Q: Let's look at an antibody design against the flagellar protein FlbD from bacteria, through its heavy and light variable domains. Here are the sequences.

Target, FlbD: MIKLTKTDGRELLLNPDLIEIVEEAPDTHITLNNGHRYLVLESAMEIREKIIFFRAEIQQKISGVIPFSEPG

Starting design, heavy (VH) and light (VL): VH: EVQLLESGGGLVQPGGSLRLSCAASGFTFNKYAMSWVRQAPGKGLEWVSTISPLGLVTYDAESVKGRFTISRDNSKNTLYLQMNSLRAEDTAVYYCAKGAPGTPLKRAGNLFDPWGQGTLVTVSS VL: QSALTQPRSVSGSPGQSVTISCTGTRSDIGYGNFVSWYQQHPGKAPKVIIYDVSKRPSGVPDRFSGSKSGNTASLTISGLQAEDEADYYCSAYAGSSVLFGGGTKVTVL

Computed backbone of the complex, before any changes:
Amino acid sequence: MIKLTKTDGRELLLNPDLIEIVEEAPDTHITLNNGHRYLVLESAMEIREKIIFFRAEIQQKISGVIPFSEPG
Amino acid sequence: EVQLLESGGGLVQPGGSLRLSCAASGFTFNKYAMSWVRQAPGKGLEWVSTISPLGLVTYDAESVKGRFTISRDNSKNTLYLQMNSLRAEDTAVYYCAKGAPGTPLKRAGNLFDPWGQGTLVTVSS
Amino acid sequence: QSALTQPRSVSGSPGQSVTISCTGTRSDIGYGNFVSWYQQHPGKAPKVIIYDVSKRPSGVPDRFSGSKSGNTASLTISGLQAEDEADYYCSAYAGSSVLFGGGTKVTVL
Repeated sequence: MIKLTKTDGRELLLNPDLIEIVEEAPDTHITLNNGHRYLVLESAMEIREKIIFFRAEIQQKISGVIPFSEPG
Repeated sequence: EVQLLESGGGLVQPGGSLRLSCAASGFTFNKYAMSWVRQAPGKGLEWVSTISPLGLVTYDAESVKGRFTISRDNSKNTLYLQMNSLRAEDTAVYYCAKGAPGTPLKRAGNLFDPWGQGTLVTVSS
Repeated sequence: QSALTQPRSVSGSPGQSVTISCTGTRSDIGYGNFVSWYQQHPGKAPKVIIYDVSKRPSGVPDRFSGSKSGNTASLTISGLQAEDEADYYCSAYAGSSVLFGGGTKVTVL
């Protein structure tokens, strides 16, 4: 989940796997694969960064579990 | 405890360059947008620049666009401001400030907490 | 810098209330936009006392309150104390820019 702020100031947590399109025209519009749309304050590049951060954090937590790969 | 410590200020001639640093500790640096805010002697606060948590997005004040570059090195927990083509009106105390987690960059100033102690830049001929 | 307008100074006696105005445009203070207030004692870094128009961070006394009406935000300090003597700055947004007001010096008489 990534935290975004709508144009009215309310926050939401969004599953980024459901995002189909992000566009600025001129406000940032997120269109989900179910057709729902949200207007947010974050720029498209900011949303991209949040997605990168989110997936990197998941990868770190998965990589931190090494129950049977002890060296030596 | 969260700490921000600016350094790199000093006396420089007009047209010169200077690089400011802000050492951060006490929090997970790469989760937070960071900003520079300056204050000319005897004057008010002026926002300078803001950088996103991973450094992919920056916003600059019109007065410094093309001359100042904000950057960060998340492996060193350090925020930077490269200042080029300095002018007398750039004379100020420069503060680094931590934004709230997950806040849009457009709203970084809504909760600057904490601020560093500041570092003085004097641009004088 | 920005068009956020604050009075240059206000004063009050201990125990009284003072109010600082911050006036901007429809796009920086108007409907839906957030306003913050920062306190700065001489020689010190600024400290946030109000964010999101009216919210106080932990550790800020409840004698500090914020409000907004139209294009004007207000900071009210009730029960004025000597330590409240400082400069106060409002902050708002215009597009991708952070705006500060010119600052208001509060004097405790």

How does it sit?

A: Mostly through the heavy chain, with residues numbered sequentially along each chain. In the model, heavy Ser52, Leu54, Gly55 and Leu56 hydrogen-bond to the target's helix residue Glu49, the last three through their backbones. Heavy Asn30, Lys31 and Leu54 lie against target Phe53, and heavy Val57 meets target Met45. The third heavy loop runs from target Lys3 and Thr5 past Leu41 and Glu42 to Glu46 and Lys50. The light chain adds Phe34, against target Gly9.

Q: How are the effects judged?

A: Nothing here has been measured in a lab: a model predicts each structure, and its own score for the interface decides which way each swap is called. A swap called better joins the template; otherwise the template stays as it is.

Q: Trial 1 puts lysine in place of heavy Pro101, whose backbone hydrogen-bonds to target Lys3. Does predicted binding get better or worse?

A: Worse, most likely. Lys101 has no steady contact with the target, and heavy Lys31 loses its place against target Phe53. A likely reason is charge: the new lysine brings a second positive group near target Lys3. The template stays as it was.

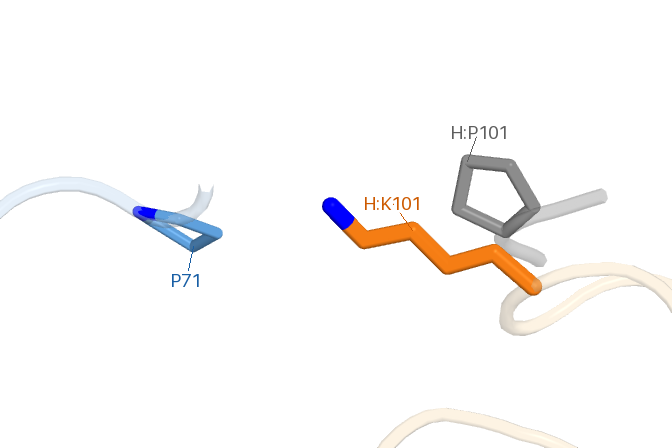
Heavy Pro101 (gray) replaced by lysine (orange), with the target's Pro71 in blue. Dashes in these pictures mark polar contacts in a single prediction; a bond that most other predictions lack is treated as absent in the text.

Q: Trial 2 is isoleucine in place of light Val98, which has no steady contact with the target. Gain, loss or no change?

A: A predicted gain, of plain size. Ile98 doesn't touch the target steadily either, so the contacts don't explain it. The swap joins the template.

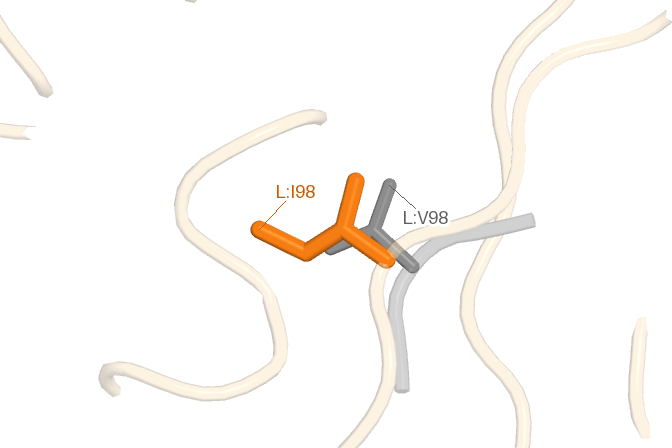
Light Val98 replaced by isoleucine, with no target residue close enough to be drawn.

Q: For trial 3, I'm planning histidine in place of heavy Leu54. That leucine lies against target Glu49 and Phe53, and its backbone hydrogen-bonds to Glu49. What happens to binding?

A: It is expected to decrease, by a large margin. The model no longer settles on a reliable placement, so there are no new contacts to read. Histidine is more polar than leucine, which probably suits the spot beside Phe53 less well. The template is unchanged.

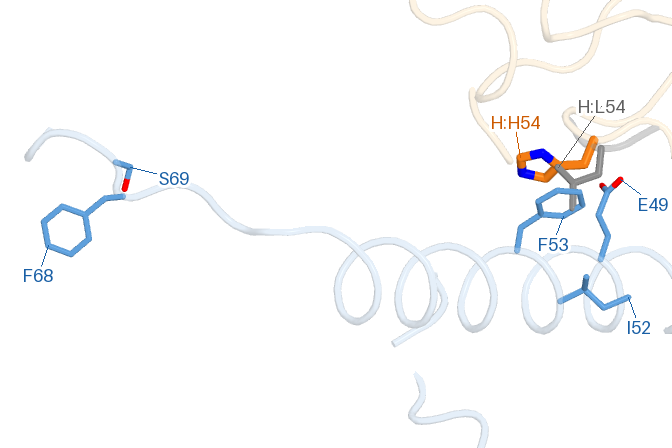
Heavy Leu54 replaced by histidine, near target Glu49, Ile52, Phe53, Phe68 and Ser69.

Q: Suppose in trial 4 the template acquires tyrosine at that same heavy Leu54, with the same contacts at stake. Which direction would binding move?

A: Downward, most likely, and far. Again the predicted placement can't be trusted. Tyrosine is aromatic, like target Phe53, but it is also bulkier than leucine and carries a polar hydroxyl, which may be what counts against it. Leu54 stays in the template.

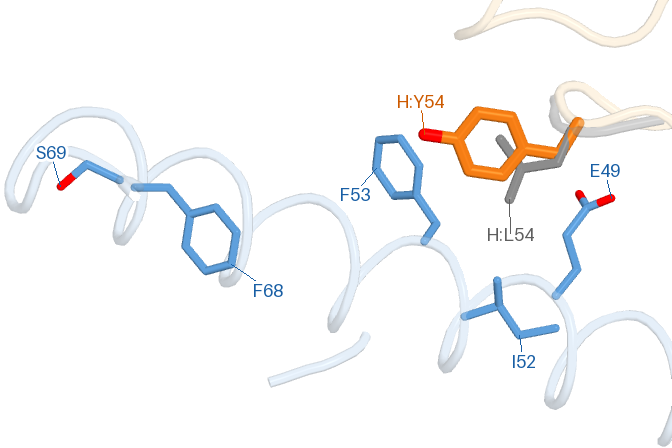
Heavy Leu54 replaced by tyrosine, near target Glu49, Ile52, Phe53, Phe68 and Ser69.

Q: Trial 5 tries isoleucine in place of heavy Leu54, so the side chain stays greasy and the same size. Stronger or weaker candidate?

A: Weaker, it seems, though the predicted drop is smaller than with histidine or tyrosine. Ile54 keeps everything listed for Leu54: the backbone hydrogen bond to Glu49 and the contact with Glu49 and Phe53. The contacts therefore don't explain the loss. The template holds.

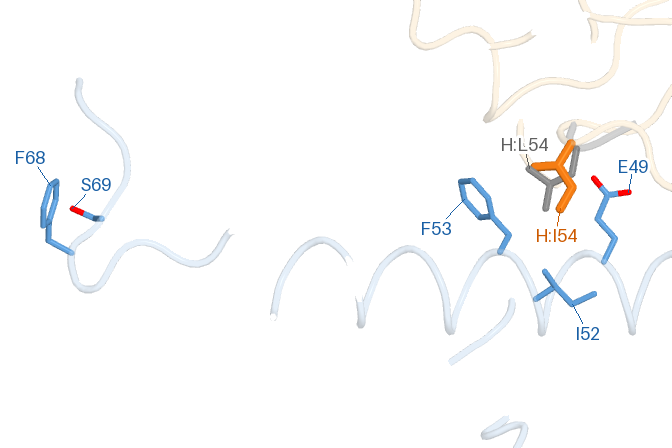
Heavy Leu54 replaced by isoleucine, near target Glu49, Ile52, Phe53, Phe68 and Ser69.

Q: Trial 6 makes three heavy swaps together: tyrosine in place of Phe27, methionine in place of Leu54 and lysine in place of Leu105. Phe27 has no steady contact; Leu54 has the ones we know; Leu105 lies against target Glu46 and hydrogen-bonds to it through its backbone. Better or worse?

A: Much worse, by the prediction. No dependable placement emerges for any of the three, and because they arrive together, the blame can't be divided. The template carries on without them.

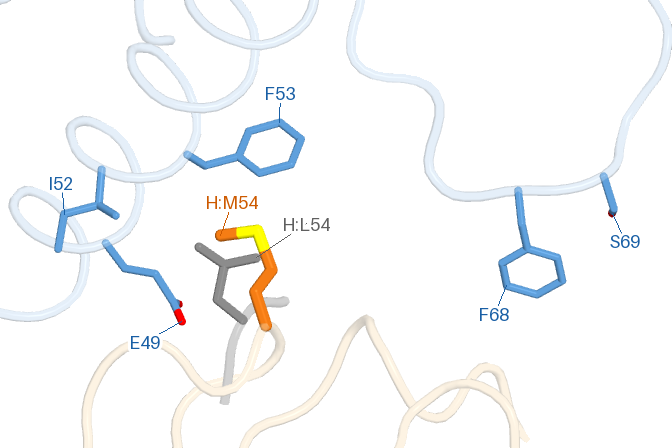
Heavy Leu54 replaced by methionine, near target Glu49, Ile52, Phe53, Phe68 and Ser69.

Q: Trial 7 is another trio: tyrosine in place of heavy Asn30, arginine in place of heavy Pro53 and leucine in place of light Phe34. Asn30 touches target Phe53, Pro53 only grazes Glu49, and Phe34 rests on Gly9 and Leu41. Gain, loss or no change?

A: A predicted loss. The heavy chain does pick up contacts: Tyr30 reaches target Phe53 and Phe68, while Arg53 lies on Phe53 and hydrogen-bonds to Glu49 through its backbone. But the whole pose shifts. Light Leu34 touches nothing steadily, heavy Lys31 leaves Phe53, and heavy Pro101 loses its bond to Lys3. The new contacts apparently don't repay those losses, though no single swap can be blamed. The template is unaltered.

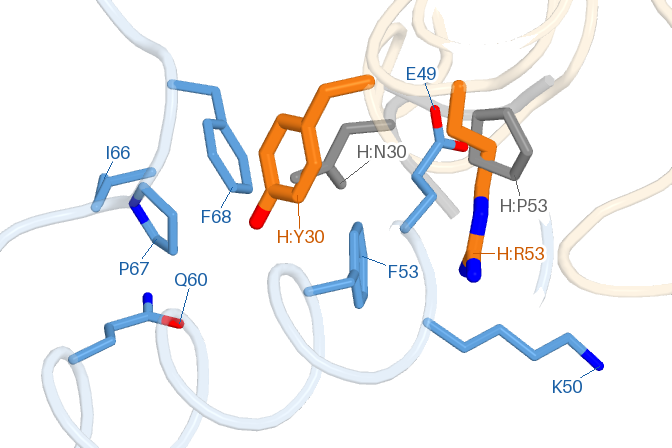
Heavy Asn30 replaced by tyrosine and Pro53 by arginine, near target Glu49, Lys50, Phe53, Gln60, Ile66, Pro67 and Phe68.

Q: In trial 8, I'd introduce valine in place of heavy Lys106, which lies along target Leu41. What happens to binding?

A: It is predicted to decrease sharply. Val106 makes no steady contact. Heavy Pro104 and light Phe34 also let go of Leu41, and heavy Pro101 loses its bond to Lys3; a new hydrogen bond from heavy Tyr59 to target Ser43 doesn't make up for it. Valine is probably too short to replace lysine's long chain. Lys106 remains in the template.

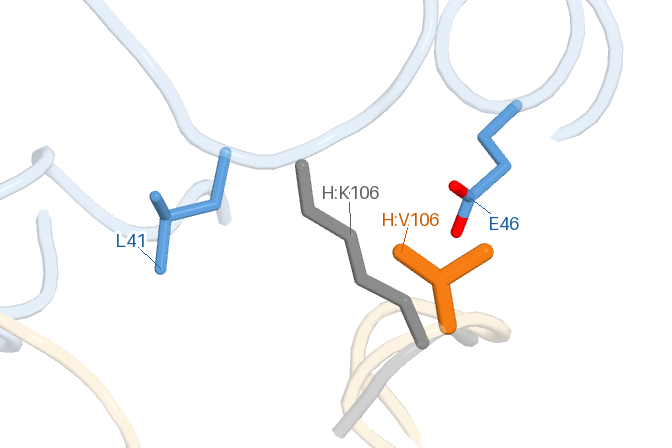
Heavy Lys106 replaced by valine, near target Leu41 and Glu46.

Q: In trial 9 the template would take leucine in place of heavy Phe29, which has no steady target contact. Which way would binding move?

A: Upward, most likely, by a plain step. Leu29 doesn't touch the target steadily either, and light Phe34 even loses its contacts with Gly9 and Leu41. Nothing in the contacts accounts for the gain. Leu29 enters the template.

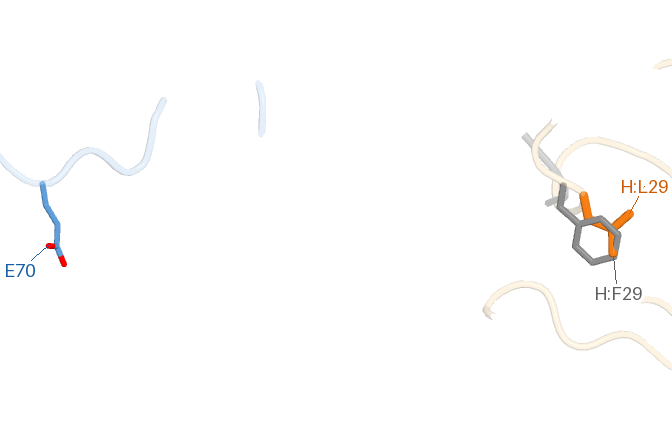
Heavy Phe29 replaced by leucine, near target Glu70.

Q: Trial 10 combines tyrosine in place of heavy Lys31, alanine in place of heavy Arg107 and arginine in place of light Tyr31. Lys31 now only brushes target Phe53, Arg107 lies on Leu41, and light Tyr31 skims Thr7. Stronger or weaker?

A: Stronger, it seems, again by a plain predicted step. The pose shifts. Heavy Tyr31 settles on Phe53 and hydrogen-bonds to Glu57, while heavy Ala107 and light Arg31 have no steady contact. Light Asn33 now hydrogen-bonds to the backbone of target Asp8, and light Phe34 meets Thr5 and Leu41. An aromatic ring against Phe53 plausibly helps, but the three swaps were never separated. All three join the template.

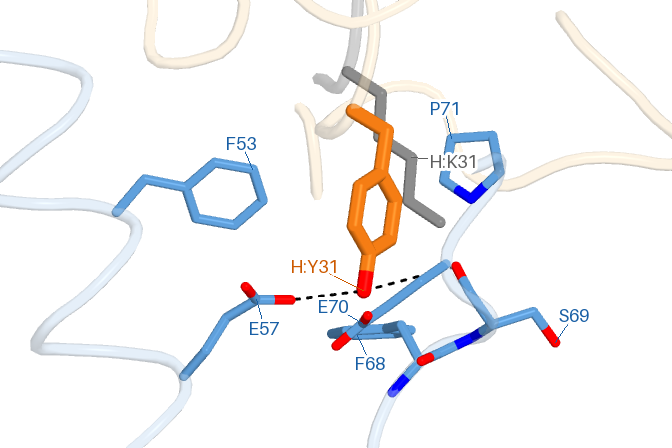
Heavy Lys31 replaced by tyrosine, near target Phe53, Glu57, Phe68, Ser69, Glu70 and Pro71.

Q: Trial 11 takes lysine in place of heavy Leu105 by itself. The leucine still lies on target Glu46, with its backbone hydrogen bond. Better or worse?

A: Far worse, most likely, with no placement to rely on. So this swap alone is enough for a large predicted loss. Lysine's charge is opposite to that of Glu46, yet any attraction evidently doesn't make up for losing the greasy leucine. The template keeps Leu105.

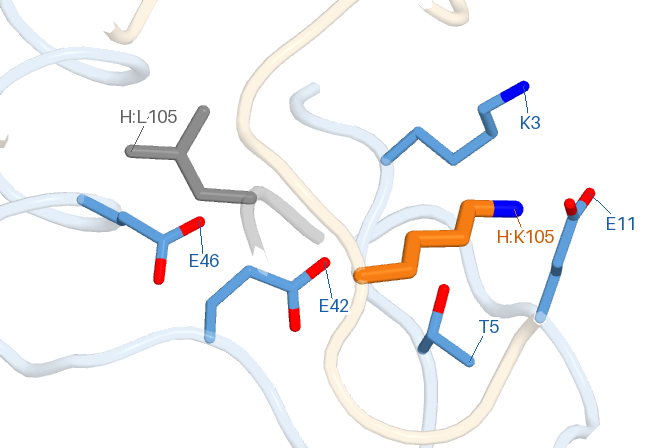
Heavy Leu105 replaced by lysine, laid onto the earlier design's pose, near target Lys3, Thr5, Glu11, Glu42 and Glu46.

Q: Trial 12 puts isoleucine in place of heavy Pro104, which touches target Thr5, Leu41 and Glu42. Gain, loss or no change?

A: A large predicted loss. The pose shifts, and Ile104 ends up against Glu46 and Lys50 instead. Heavy Tyr59 gains a hydrogen bond to Ser43 and light Arg31 a salt bridge with Asp27, but the bonds from heavy Pro101 to Lys3 and light Asn33 to Asp8 disappear, as does light Phe34's contact with Leu41. Proline's rigidity may help hold this loop in place. Pro104 stays in the template.

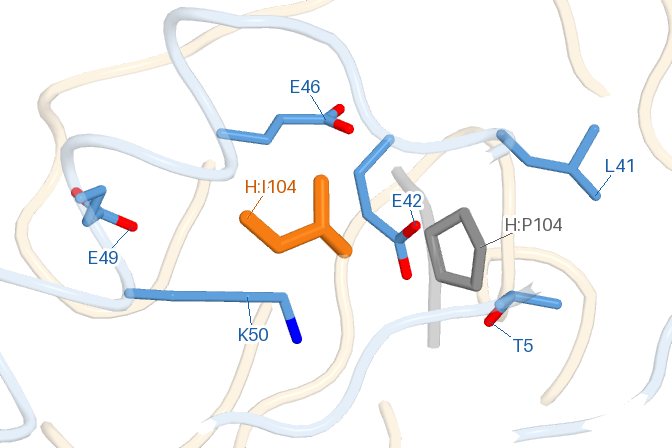
Heavy Pro104 replaced by isoleucine, near target Thr5, Leu41, Glu42, Glu46, Glu49 and Lys50.

Q: For trial 13, I'm considering lysine in place of heavy Pro53, which just grazes target Glu49. What happens to binding?

A: It is expected to decrease, and by a lot. On paper Lys53 looks busier, with a backbone hydrogen bond to Glu49 and a contact with Phe53. Those additions don't explain the loss; they show that more contacts need not mean a better prediction. The template is untouched.

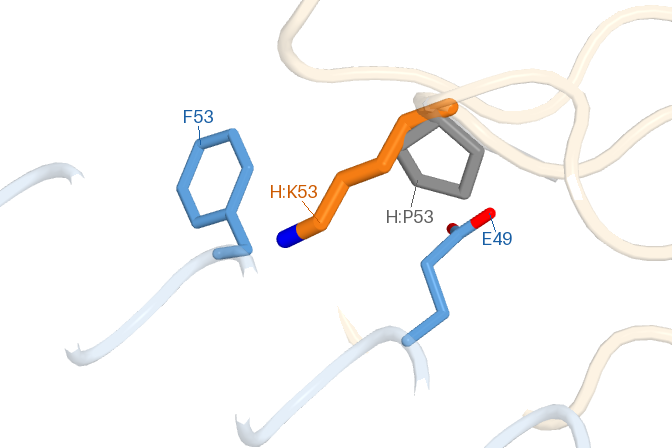
Heavy Pro53 replaced by lysine, near target Glu49 and Phe53.

Q: Suppose trial 14 gives the template serine in place of heavy Pro101, whose backbone bonds to target Lys3. Which direction?

A: Probably nowhere; the prediction is about level. Ser101 keeps the backbone hydrogen bond to Lys3. Unlike the lysine of trial 1, serine is small and uncharged, which likely explains why it is tolerated. With no clear gain, the template retains Pro101.

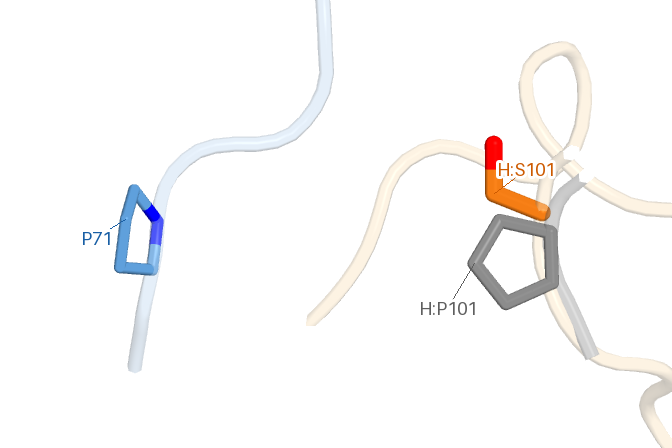
Heavy Pro101 replaced by serine, near target Pro71.

Q: Trial 15 brings three heavy swaps: isoleucine in place of Tyr31, arginine in place of Pro53 and proline in place of Leu105. Tyr31 touches Phe53 and bonds to Glu57, Pro53 grazes Glu49, and Leu105 holds Glu46. Stronger or weaker?

A: Much weaker, it seems. The model can't place any of the three reliably. Isoleucine can't form tyrosine's side-chain hydrogen bond, but the trio arrives together, so the cause stays open. The template doesn't change.

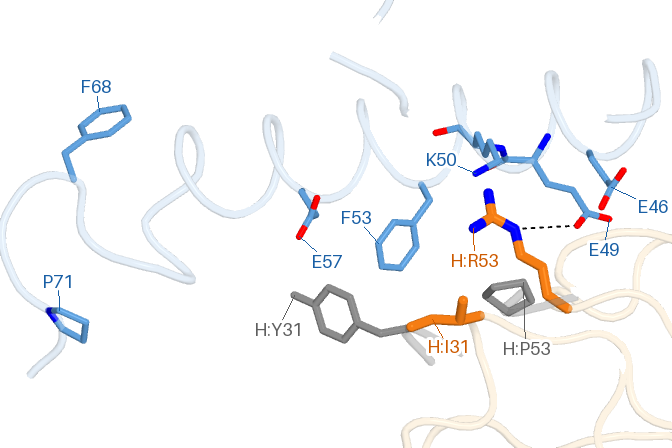
Heavy Tyr31 replaced by isoleucine and Pro53 by arginine, near target Glu46, Glu49, Lys50, Phe53, Glu57, Phe68 and Pro71.

Q: Trial 16 returns to heavy Leu54, with phenylalanine in its place. Leu54 now touches target Ile52 as well as Glu49 and Phe53, and keeps its backbone bond to Glu49. Better or worse?

A: Worse, most likely, but not drastically. Phe54 keeps all of those contacts, while heavy Pro101 loses its bond to Lys3. The larger ring may fit less comfortably than leucine. Leu54 stays.

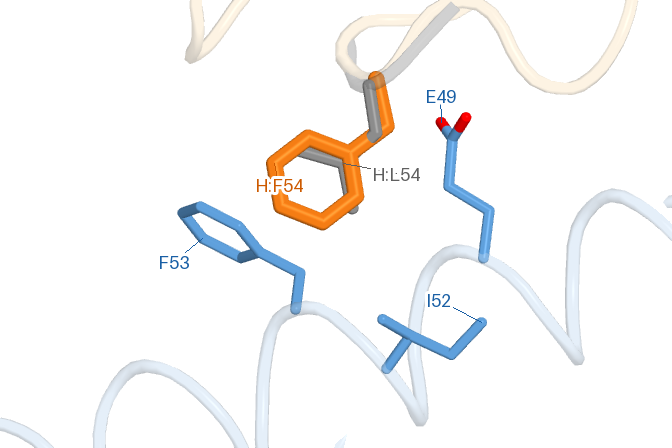
Heavy Leu54 replaced by phenylalanine, near target Glu49, Ile52 and Phe53.

Q: Trial 17 is aspartate in place of heavy Gly55, which makes only slight contact with target Glu49. Gain, loss or no change?

A: A predicted loss, and a large one, with no trustworthy placement. Aspartate sets a negative charge near the negative Glu49, so repulsion is a reasonable guess. The template keeps Gly55.

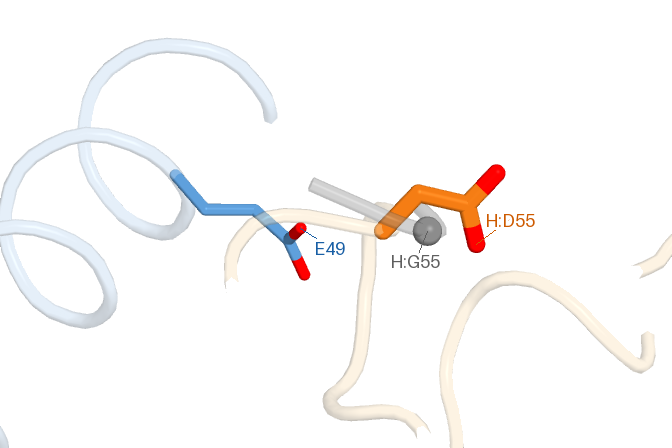
Heavy Gly55 replaced by aspartate, laid onto the earlier design's pose, near target Glu49.

Q: Which design ends up best?

A: The template formed at trial 10, predicted to be far better than the start. It carries heavy Leu29, Tyr31 and Ala107, and light Arg31 and Ile98.

Best design, heavy and light: VH: EVQLLESGGGLVQPGGSLRLSCAASGFTLNYYAMSWVRQAPGKGLEWVSTISPLGLVTYDAESVKGRFTISRDNSKNTLYLQMNSLRAEDTAVYYCAKGAPGTPLKAAGNLFDPWGQGTLVTVSS VL: QSALTQPRSVSGSPGQSVTISCTGTRSDIGRGNFVSWYQQHPGKAPKVIIYDVSKRPSGVPDRFSGSKSGNTASLTISGLQAEDEADYYCSAYAGSSILFGGGTKVTVL

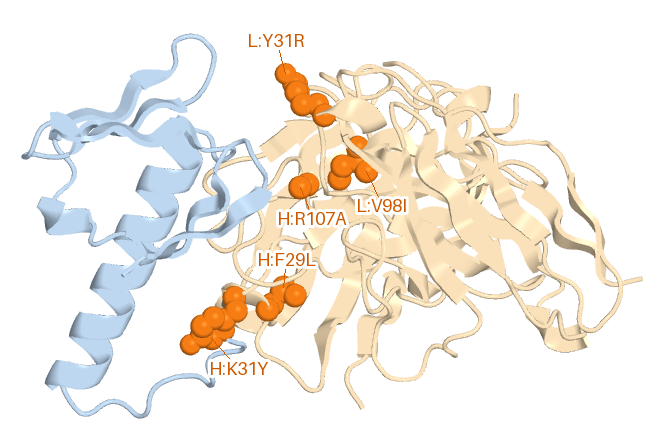
The whole final complex, with the target in pale blue, the binder in pale orange and the side chains that differ from the start as orange spheres.

Q: So what does this target want from a binder?

A: The predictions favor a heavy chain that grips the helix around Glu46, Glu49 and Phe53 while its third loop reaches Lys3, Thr5 and Leu41. At heavy 54 they favor leucine: isoleucine and phenylalanine cost something, the more polar histidine and tyrosine far more, and methionine was tried only in company. Heavy 105 also favors leucine over lysine, despite Glu46 nearby; proline there was never tested alone.

Heavy 104 favors proline over isoleucine, and heavy 106 a long chain like lysine's over valine. Heavy 101 seems to need little beyond its backbone bond to Lys3, so proline or serine serves, but lysine doesn't. At heavy 53, proline is favored over lysine, and arginine appeared only in losing groups. At heavy 55, glycine is favored, and a negative charge beside Glu49 is best avoided.

Other lessons are looser. Tyrosine at heavy 31 looks well suited to Phe53 and Glu57, and phenylalanine at light 34 to Thr5 and Leu41, but neither was isolated. Heavy Leu29 and light Ile98 are favored without touching the target, so positions behind the interface deserve attention too. And a swap that adds contacts is still a poor bet if it disturbs the rest of the pose.